# Designing a binder for the Rho-binding antiterminator: one mutation at a time

The surface to be covered lies mostly on neighbouring strands of the target. Its middle is greasy, built from phenylalanine, tryptophan, tyrosine and leucine side chains. Its edges are polar, with charged residues of both signs. A good partner therefore has to bury oil in the centre and match charges around the rim.

The target is a Rho-binding antiterminator from Cytophagales, possibly one domain of it. The binder is a small helical protein of 92 residues. All structures and outcomes here come from a prediction model; no assay has measured any of them, and whether any design really binds is unknown.

Target sequence: MYMTTSAYTPISCTFHGYLESWMKQQQACKIRYRQDDGSSVQVSSRIIDLFSWQGAEYLLMEKGQLIRLERLESVNDTSSLGLEI

Starting design: NREIEGMVRAGARLADRFISENKDPAEYAEGVTEFFLFMQEQLKEFAKSELLRNVIAALEAFRNVSVGDLREKIEALLAKMRNYLREEEAKQ

Here is the predicted structure of the unmutated complex.
Amino acid sequence: MYMTTSAYTPISCTFHGYLESWMKQQQACKIRYRQDDGSSVQVSSRIIDLFSWQGAEYLLMEKGQLIRLERLESVNDTSSLGLEI
Amino acid sequence: NREIEGMVRAGARLADRFISENKDPAEYAEGVTEFFLFMQEQLKEFAKSELLRNVIAALEAFRNVSVGDLREKIEALLAKMRNYLREEEAKQ
């Protein structure tokens, strides 16, 4: 049986690949993301897991913080669009 | 469903990383609490008894290495999750 969702994310496939690589290496990442109020914050954290839920993808940070991938602006100076900053 | 399994895996990885690396529970109290509250809300309406048991097991592992305020918050979450399990099992 094939279940399809509109799993297209706003971030590039290349950037998603970088996230998976940094997670696998247990590398501390410089993560910049947009908060609910529209402001941006930057933290240093390792990525614990990436998972999908109800059409969105989530990044779980080392201290338990959960970020939707669509809110990511850059990780390790790489833009979420797959271009270096 | 399979997405629920991904969430449970993420929680298990968090707990395993926390235990294996001797992390300071006080630094993790807020984030861990928020993540497991998120899981609780998602699992409340969709989880089967088997998945609820998996979440409870992950929380127990995390509770066992926690102290102070974090431990108290995890105990409260466990109480809620155990109630959900009892209710789900009581339906049949």
């Amino acid at each position: 049986m094939y279940m399809t969702t509109s799993a297209y994310t706003p971030i590039s496939c290349t950037f998603h690949g970088y996230l998976e690589s940094w997670m696998k290496q247990q590398q501390a990442c410089k993560i910049r993301y947009r908060q609910d109020d529209g402001s941006s914050v930057q933290v240093s954290s390792r990525i614990i897991d990436l998972f999908s839920w109800q059409g969105a993808e989530y990044l779980l940070m080392e201290k338990g913080q959960l970020i939707r991938l669509e809110r990511l602006e850059s990780v390790n100076d790489t833009s979420s669009l797959g271009l270096e900053i | 469903n399979r997405e629920i399994e991904g969430m449970v895996r993420a929680g298990a990885r968090l707990a395993d990383r926390f235990i294996s690396e001797n992390k300071d529970p006080a630094e993790y109290a807020e984030g861990v609490t928020e993540f497991f509250l998120f899981m609780q809300e998602q699992l409340k309406e969709f989880a089967k008894s088997e998945l609820l048991r998996n979440v409870i097991a992950a929380l127990e592992a995390f509770r066992n290495v926690s102290v102070g305020d974090l431990r108290e918050k995890i105990e409260a979450l466990l109480a809620k999750m155990r109630n959900y399990l009892r209710e789900e099992e009581a339906k049949q």

In the starting model, helix 1 and helix 2 of the binder do most of the work. Phe35 and Phe38 on helix 2 cover the target's Phe51 and Leu66, while Ile4 and Met7 on helix 1 reach the target's Trp53. Around them, binder Arg9 and Arg13 pair with the target's Asp49, Glu21 pairs with Arg46, and Glu27 pairs with Lys63.

Each mutant below is built from the best design so far and compared with it. Before reading past each heading, try to guess the result.

## Alanine 10 to asparagine

The first mutation changes alanine 10 to asparagine, in helix 1. The mutant ranks far worse, and the starting design stays in place. Ala10 is a small side chain resting against the target's Asp49 and Phe51. With asparagine, the model no longer finds a placement it trusts. A likely reason is that a larger, polar group suits this tight, partly greasy spot poorly.

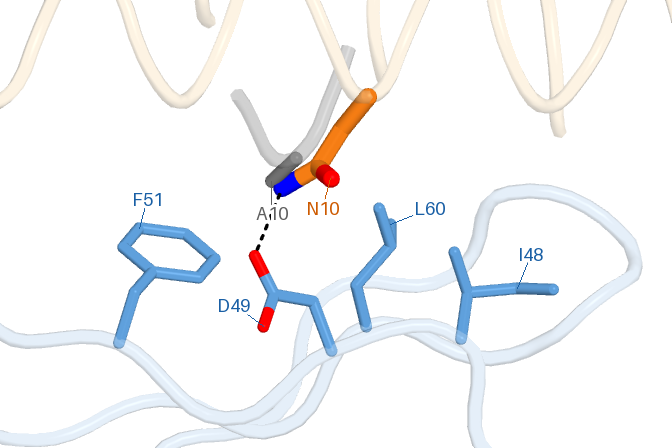
Alanine 10 to asparagine in close-up, with the old side chain gray, the new one orange and the target's Ile48, Asp49, Phe51 and Leu60 blue. Here and below, any dashes link polar atoms that lie close in one sampled model; the text follows the consensus of the predictions, so the two can differ.

## Arginine 13 to serine

This mutation turns arginine 13 into serine, one helical turn further along helix 1. Predicted binding is reduced, so the mutation is dropped. Arg13 forms a salt bridge with the target's Asp49 and lies against it. Serine is short and uncharged, so it cannot replace that charge pairing, which probably contributes to the loss. The mutant's own position on the target is uncertain.

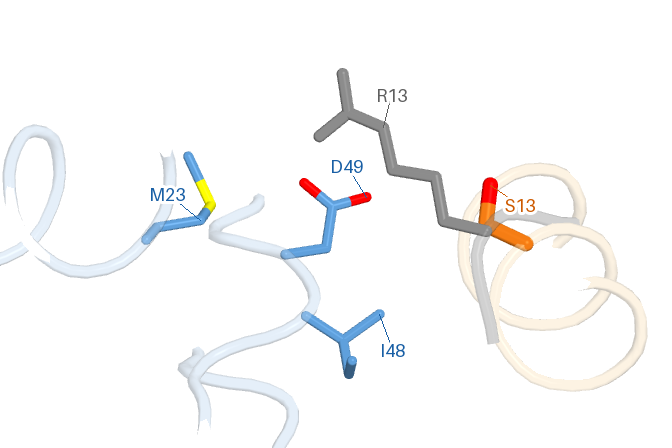
Arginine 13 to serine, shown with the target's Met23, Ile48 and Asp49.

## Leucine 14 to phenylalanine

Next, leucine 14 becomes phenylalanine. The mutant is inferior by the score and is not kept. Leu14, also on helix 1, sits on the target's Gly64. Both side chains are greasy, so the difference is mainly size and shape: the bulkier ring may not fit here. The model gives no dependable arrangement for the mutant, so this remains an inference.

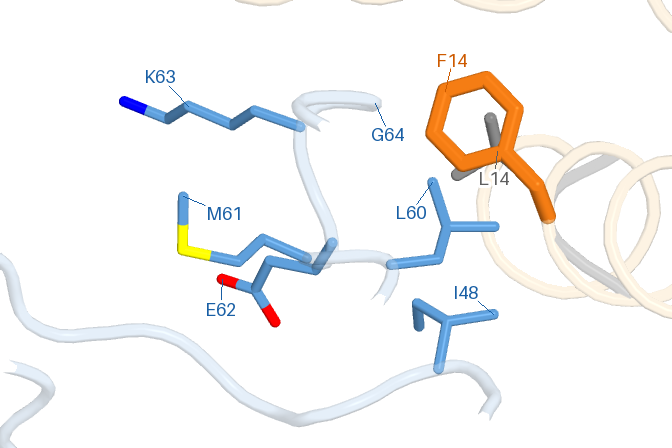
Leucine 14 to phenylalanine, shown with the target's Ile48, Leu60, Met61, Glu62, Lys63 and Gly64.

## Isoleucine 4 to valine, alanine 10 to valine, tyrosine 28 to phenylalanine

Three mutations arrive together: isoleucine 4 to valine, alanine 10 to valine, and tyrosine 28 to phenylalanine. The predicted loss is large, and none is carried forward. In the best design so far, Ile4 covers the target's Trp53, Ala10 touches Asp49 and Phe51, and Tyr28 on helix 2 lies over Glu62 and Lys63. All three replacements are greasy, but valine is bulkier than alanine, which may crowd position 10. The individual effects cannot be separated.

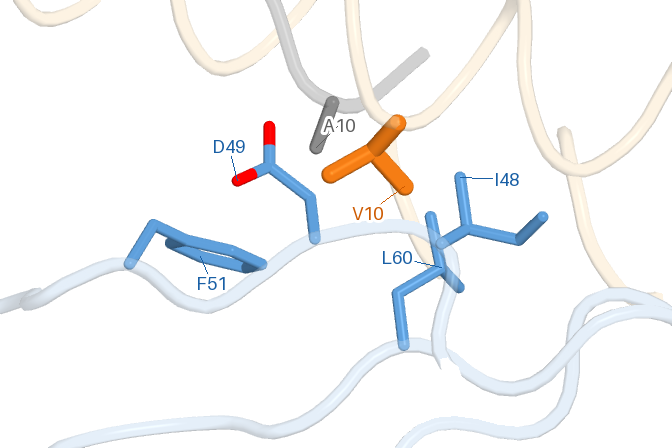
Alanine 10 to valine, with the mutant laid onto the earlier design's pose, near the target's Ile48, Asp49, Phe51 and Leu60.

## Lysine 23 to glycine, glycine 31 to tyrosine, glutamine 42 to asparagine

This mutant combines lysine 23 to glycine, glycine 31 to tyrosine, and glutamine 42 to asparagine. It ranks worse, and the best design so far is unchanged. Lys23, in a loop, sits near the like-charged Arg46 of the target. Gly31 only grazes the target's Lys63, Gly64 and Gln65, whereas Gln42 hydrogen-bonds to Trp53 and lies against it. Tyrosine is far larger than glycine and may clash at position 31, but the three mutations are not tested apart.

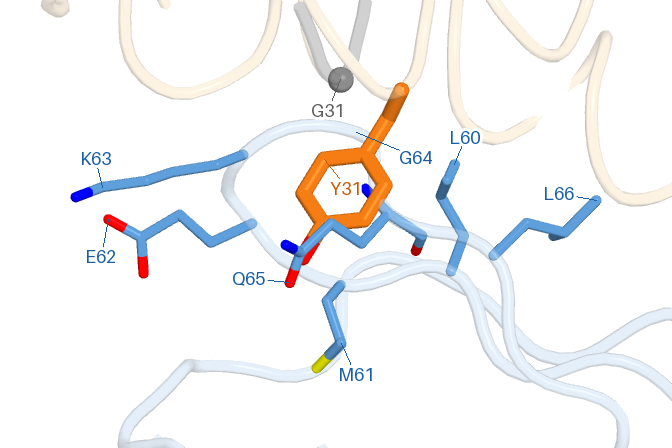
Glycine 31 to tyrosine, with the mutant laid onto the earlier design's pose, near the target's Leu60, Met61, Glu62, Lys63, Gly64, Gln65 and Leu66.

## Alanine 76 to asparagine

Here alanine 76 changes to asparagine on helix 4. The mutant ranks better and becomes the best design so far, so Asn76 is carried forward. Neither the old nor the new side chain makes a lasting contact with the target. The interface therefore offers no explanation for the predicted gain.

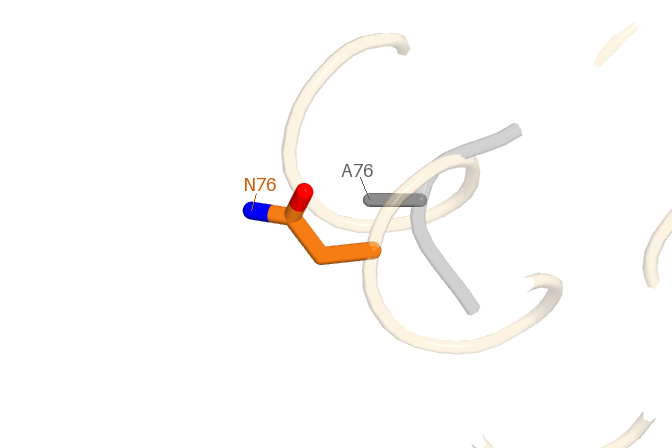
Alanine 76 to asparagine; no target residue is close enough to be drawn.

## Arginine 13 to lysine

Position 13 returns, this time as arginine to lysine. Predicted binding is essentially unchanged, and arginine is retained. Lys13 keeps both the salt bridge to the target's Asp49 and the close packing against it. Elsewhere, the binder's Met7 loses its contact with the target's Trp53. Preserving the positive charge plausibly explains why this swap is tolerated.

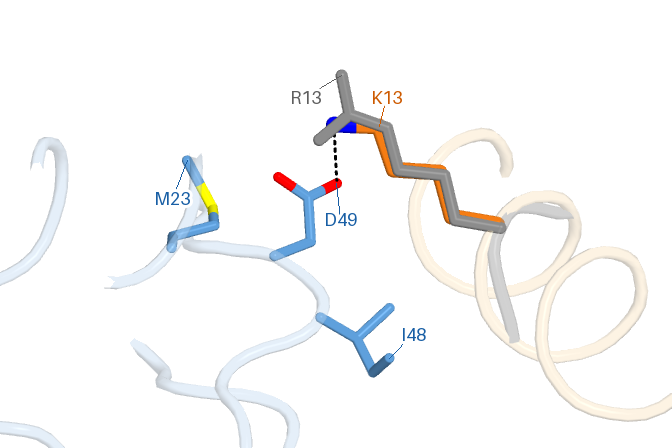
Arginine 13 to lysine, shown with the target's Met23, Ile48 and Asp49.

## Arginine 13 to aspartate

Now arginine 13 becomes aspartate. This mutant is expected to be a much weaker binder, and it is set aside. Where arginine pairs with the target's Asp49, aspartate brings a second negative charge. Repulsion between like charges is the natural inference, although the model yields no reliable placement in which to see it.

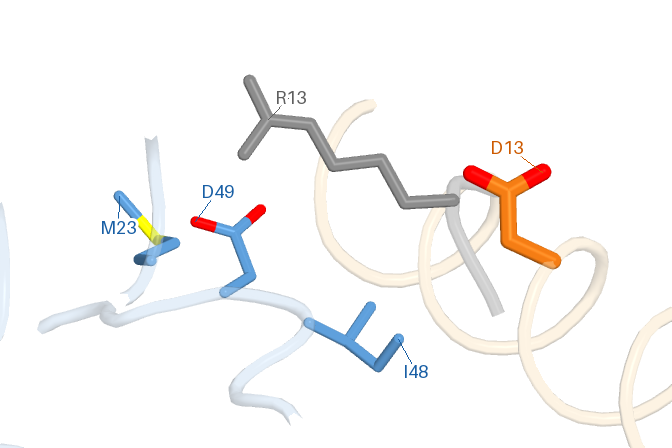
Arginine 13 to aspartate, with the mutant laid onto the earlier design's pose, near the target's Met23, Ile48 and Asp49.

## Arginine 13 to lysine, arginine 17 to glutamine, glutamine 40 to arginine

The next set is arginine 13 to lysine, arginine 17 to glutamine, and glutamine 40 to arginine. By the score the mutant is inferior, and all three mutations are dropped. Lys13 still pairs with the target's Asp49. Gln17 lies against the target's Arg46 and Ile48, where Arg17 touched only Ile48. Residue 40 makes no steady contact in either form. These contacts do not account for the result.

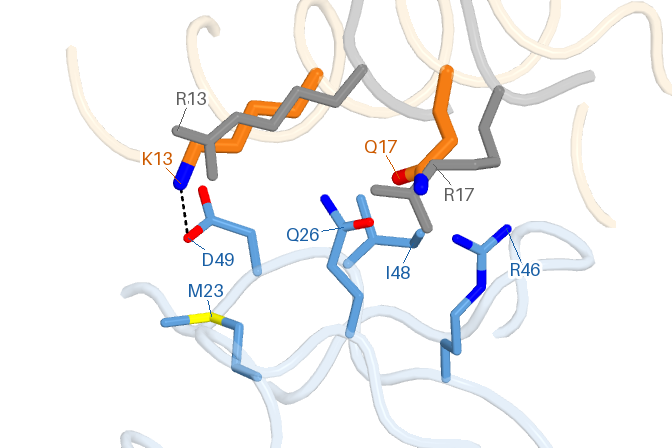
Arginine 13 to lysine and arginine 17 to glutamine, shown with the target's Met23, Gln26, Arg46, Ile48 and Asp49.

## Tyrosine 28 to lysine

On helix 2, tyrosine 28 changes to lysine. The mutant scores about level with the best design so far, which is kept. Tyr28 covers the target's Glu62 and Lys63; Lys28 touches only Lys63. Meanwhile the binder's Arg17 gains a salt bridge with Glu62, and Lys23 no longer sits close to the target's Arg46. These changes may roughly offset one another.

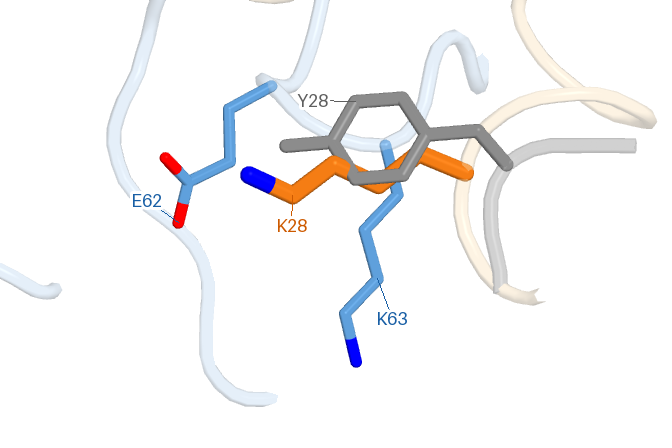
Tyrosine 28 to lysine, shown with the target's Glu62 and Lys63.

## Isoleucine 4 to methionine, alanine 10 to valine, arginine 17 to tryptophan

Helix 1 takes three mutations: isoleucine 4 to methionine, alanine 10 to valine, and arginine 17 to tryptophan. The mutant ranks far worse and goes no further. Before the change, Ile4 meets the target's Trp53, Ala10 meets Asp49 and Phe51, and Arg17 lies on Ile48. Every replacement has a different shape, and tryptophan is especially bulky, so poor fit is plausible. Which mutation matters most is unknown.

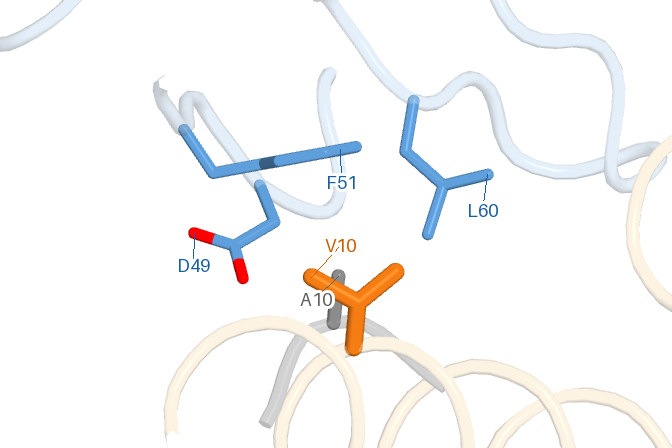
Alanine 10 to valine, shown with the target's Asp49, Phe51 and Leu60.

## Arginine 17 to glutamine, asparagine 22 to glycine, glutamine 42 to asparagine

This mutant joins arginine 17 to glutamine, asparagine 22 to glycine, and glutamine 42 to asparagine. The predicted gain is large: it becomes the best design so far, and all three mutations are carried forward alongside Asn76. Gln17 brushes the target's Arg46 and Ile48, residue 22 makes no steady contact, and Asn42 retains both the hydrogen bond and the packing to Trp53. Removing a positive charge near Arg46 may help, but no single mutation can be credited. Gln17 and Asn42 each appear in an earlier, worse-ranked combination.

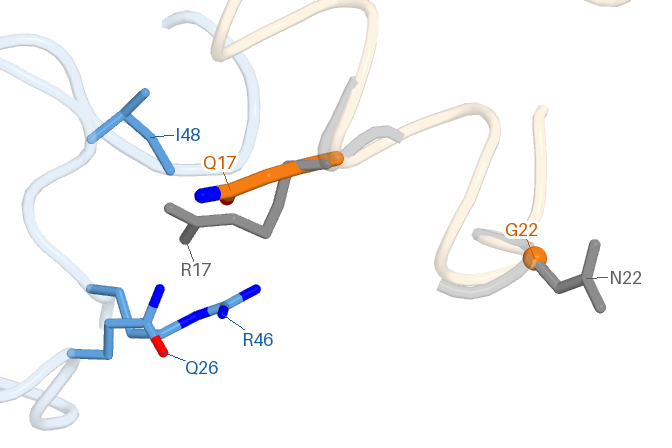
Arginine 17 to glutamine and asparagine 22 to glycine, shown with the target's Gln26, Arg46 and Ile48.

## Glutamate 3 to aspartate, methionine 7 to proline, leucine 14 to phenylalanine

Against the new best design, glutamate 3 becomes aspartate, methionine 7 becomes proline, and leucine 14 becomes phenylalanine. Predicted binding is greatly reduced, and the changes are rejected. Glu3 touches the target's Ser52 and Trp53 and hydrogen-bonds to the backbone of Gln54. Met7 covers Phe51 and Trp53, and Leu14 covers Leu60 and Gly64. Proline commonly disrupts helices, so it is a plausible contributor, but the test does not isolate it.

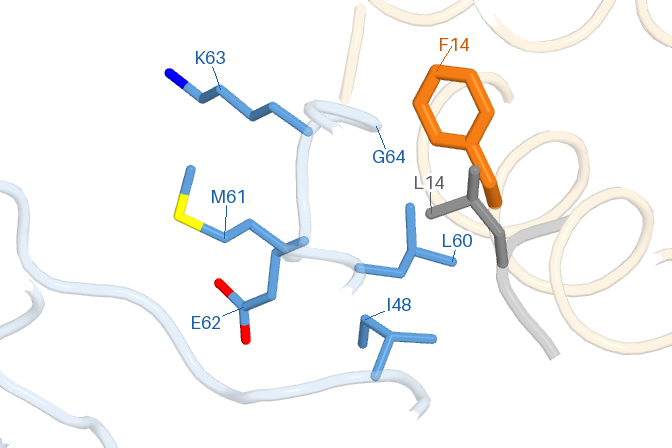
Leucine 14 to phenylalanine, shown with the target's Ile48, Leu60, Met61, Glu62, Lys63 and Gly64.

## Glycine 6 to methionine, glutamate 21 to tryptophan, lysine 23 to glutamate

The mutations here are glycine 6 to methionine, glutamate 21 to tryptophan, and lysine 23 to glutamate. The mutant is expected to be a far weaker binder, and the best design so far stands. Gly6 lies lightly against the target's Asp49 and Phe51. Glu21 forms a salt bridge with Arg46, while Lys23 sits near that same arginine. Tryptophan cannot supply Glu21's negative charge, which may cost binding; the shares of the other two remain unknown.

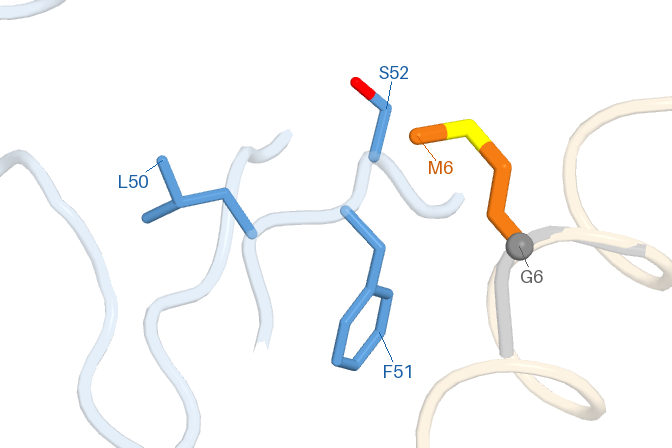
Glycine 6 to methionine, shown with the target's Leu50, Phe51 and Ser52.

## Glutamate 3 to leucine, phenylalanine 38 to leucine, asparagine 42 to valine

Glutamate 3 to leucine, phenylalanine 38 to leucine, and asparagine 42 to valine are tried as a set. It ranks far worse and is discarded. The set replaces Glu3, with its hydrogen bond to the backbone of the target's Gln54; Phe38, which covers Phe51 and Leu66; and Asn42, which hydrogen-bonds to Trp53. Leucine and valine side chains cannot form hydrogen bonds, a likely part of the loss, though the mutations are not separated.

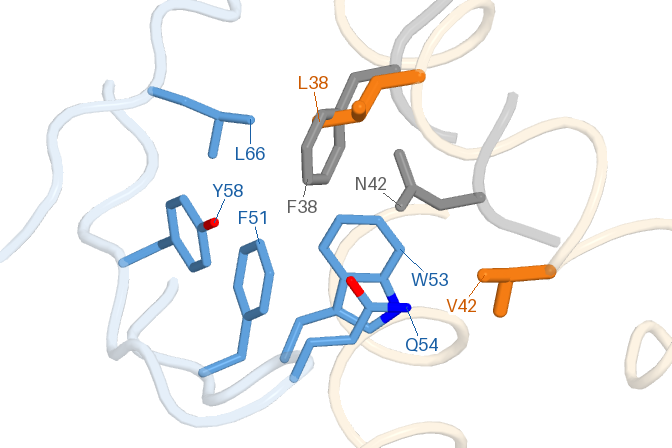
Phenylalanine 38 to leucine and asparagine 42 to valine, shown with the target's Phe51, Trp53, Gln54, Tyr58 and Leu66.

## Arginine 13 to lysine, in the newer design

Arginine 13 to lysine is tested again, now in the presence of Gln17, Gly22, Asn42 and Asn76. This time the mutant ranks worse, and arginine remains. Lysine again keeps the salt bridge and the packing to the target's Asp49, just as arginine does. The listed contacts are the same, so they do not explain the drop.

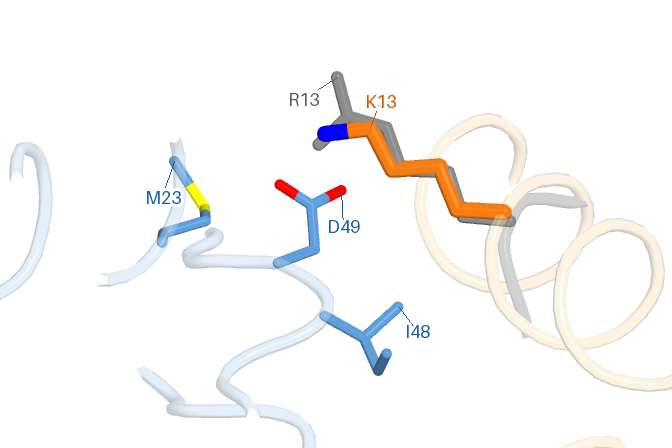
Arginine 13 to lysine, shown with the target's Met23, Ile48 and Asp49.

## Arginine 13 to lysine, glutamine 17 to asparagine, arginine 63 to lysine

Three mutations follow: arginine 13 to lysine, glutamine 17 to asparagine, and arginine 63 to lysine. The predicted loss is large, and none is adopted. Lys13 keeps its pairing with the target's Asp49, and Asn17 even gains hydrogen bonds to Arg46 and to the backbone of Glu62. However, the binder's Arg9 loses its hydrogen bond to the backbone of Leu50, and Leu14 trades Leu60 for Ile48. Residue 63 of the binder has no steady contact. The lost contacts may outweigh the new ones, but the cause is unresolved.

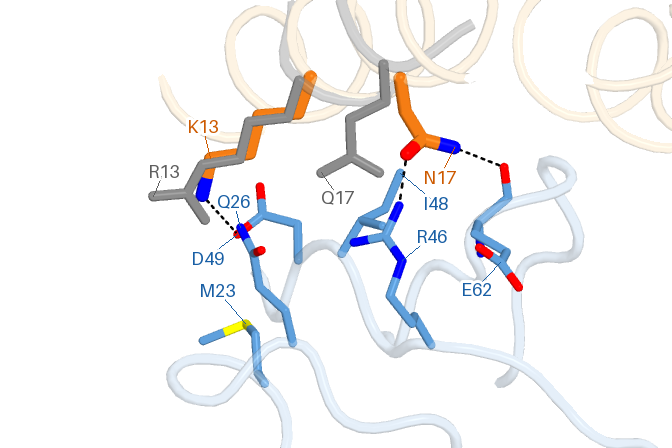
Arginine 13 to lysine and glutamine 17 to asparagine, shown with the target's Met23, Gln26, Arg46, Ile48, Asp49 and Glu62.

## Glutamate 3 to isoleucine, valine 32 to isoleucine, phenylalanine 35 to leucine

This set changes glutamate 3 to isoleucine, valine 32 to isoleucine, and phenylalanine 35 to leucine. The mutant ranks far worse and is not kept. Glu3 bonds to the backbone of the target's Gln54, Val32 contacts Lys63, and Phe35 spans Phe51, Leu60, Gly64 and Leu66. Isoleucine cannot make Glu3's side-chain hydrogen bond, and leucine lacks Phe35's aromatic ring. Either loss could matter; the combined test cannot say which.

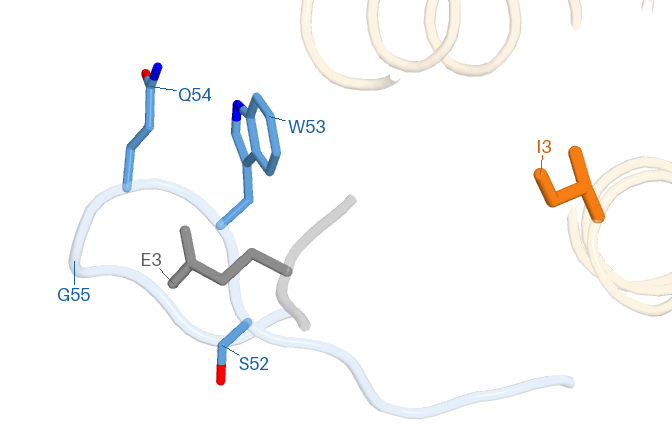
Glutamate 3 to isoleucine, with the mutant laid onto the earlier design's pose, near the target's Ser52, Trp53, Gln54 and Gly55.

## Phenylalanine 35 to tyrosine

Finally, phenylalanine 35 alone becomes tyrosine. Predicted binding barely moves, and phenylalanine is retained. Tyr35 still covers the target's Phe51, Leu60 and Leu66, losing only the contact with Gly64. Keeping an aromatic ring probably preserves most of what this position provides.

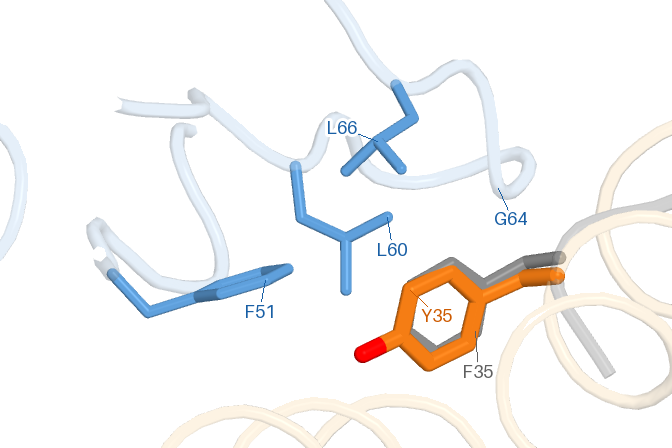
Phenylalanine 35 to tyrosine, shown with the target's Phe51, Leu60, Gly64 and Leu66.

## The final design

The best design overall carries four mutations relative to the start: arginine 17 to glutamine, asparagine 22 to glycine, glutamine 42 to asparagine, and alanine 76 to asparagine. It ranks far better than the starting design, and its modelled interface is confident.

Final design: NREIEGMVRAGARLADQFISEGKDPAEYAEGVTEFFLFMQENLKEFAKSELLRNVIAALEAFRNVSVGDLREKIENLLAKMRNYLREEEAKQ

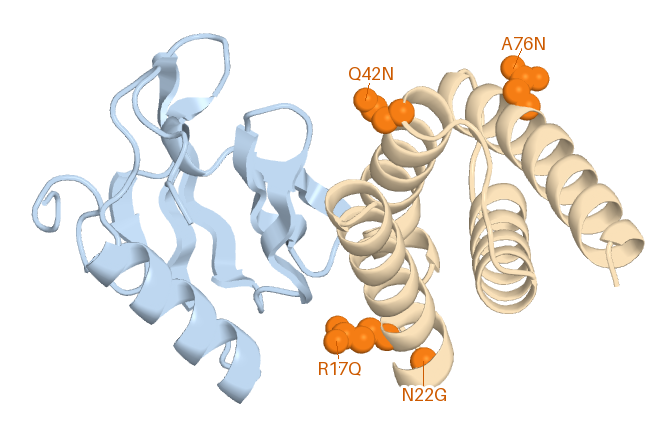
The whole final complex, with the target pale blue, the binder pale orange, and the side chains that differ from the start shown as orange spheres.

## What this target wants from a binder

The predictions favor a greasy centre. Binder residues 35 and 38 lie over the target's Phe51 and Leu66, and position 35 accepts either phenylalanine or tyrosine. Leucine at either position appears only in poorly ranked combinations, so its own cost is unproven. Ile4 and Met7 complete the cover over Trp53.

Position 13 gives the clearest charge lesson. Facing the target's Asp49, it needs a positive side chain: serine ranks worse and aspartate far worse. Arginine is the safer choice, since lysine alone is neutral in one background and worse in another. At position 21, a negative charge suits the target's Arg46, though its replacement is tested only in company.

Position 10 favors small alanine; asparagine fails alone, and valine fails in two combinations. Position 14 favors leucine over phenylalanine. At position 3, glutamate is the best choice seen, but aspartate, leucine and isoleucine are all tested alongside other changes.

Position 42 favors a polar side chain that can hydrogen-bond to Trp53, and asparagine serves in the final design. Glutamine at 17 also belongs to that design, but its separate value is unknown. Position 28 is more forgiving, accepting tyrosine or lysine. The predictions therefore advise against reversing the charge at 13 or adding bulk at 10 and 14. Asn76 adds a caution: a predicted gain can come from a position that never touches the target.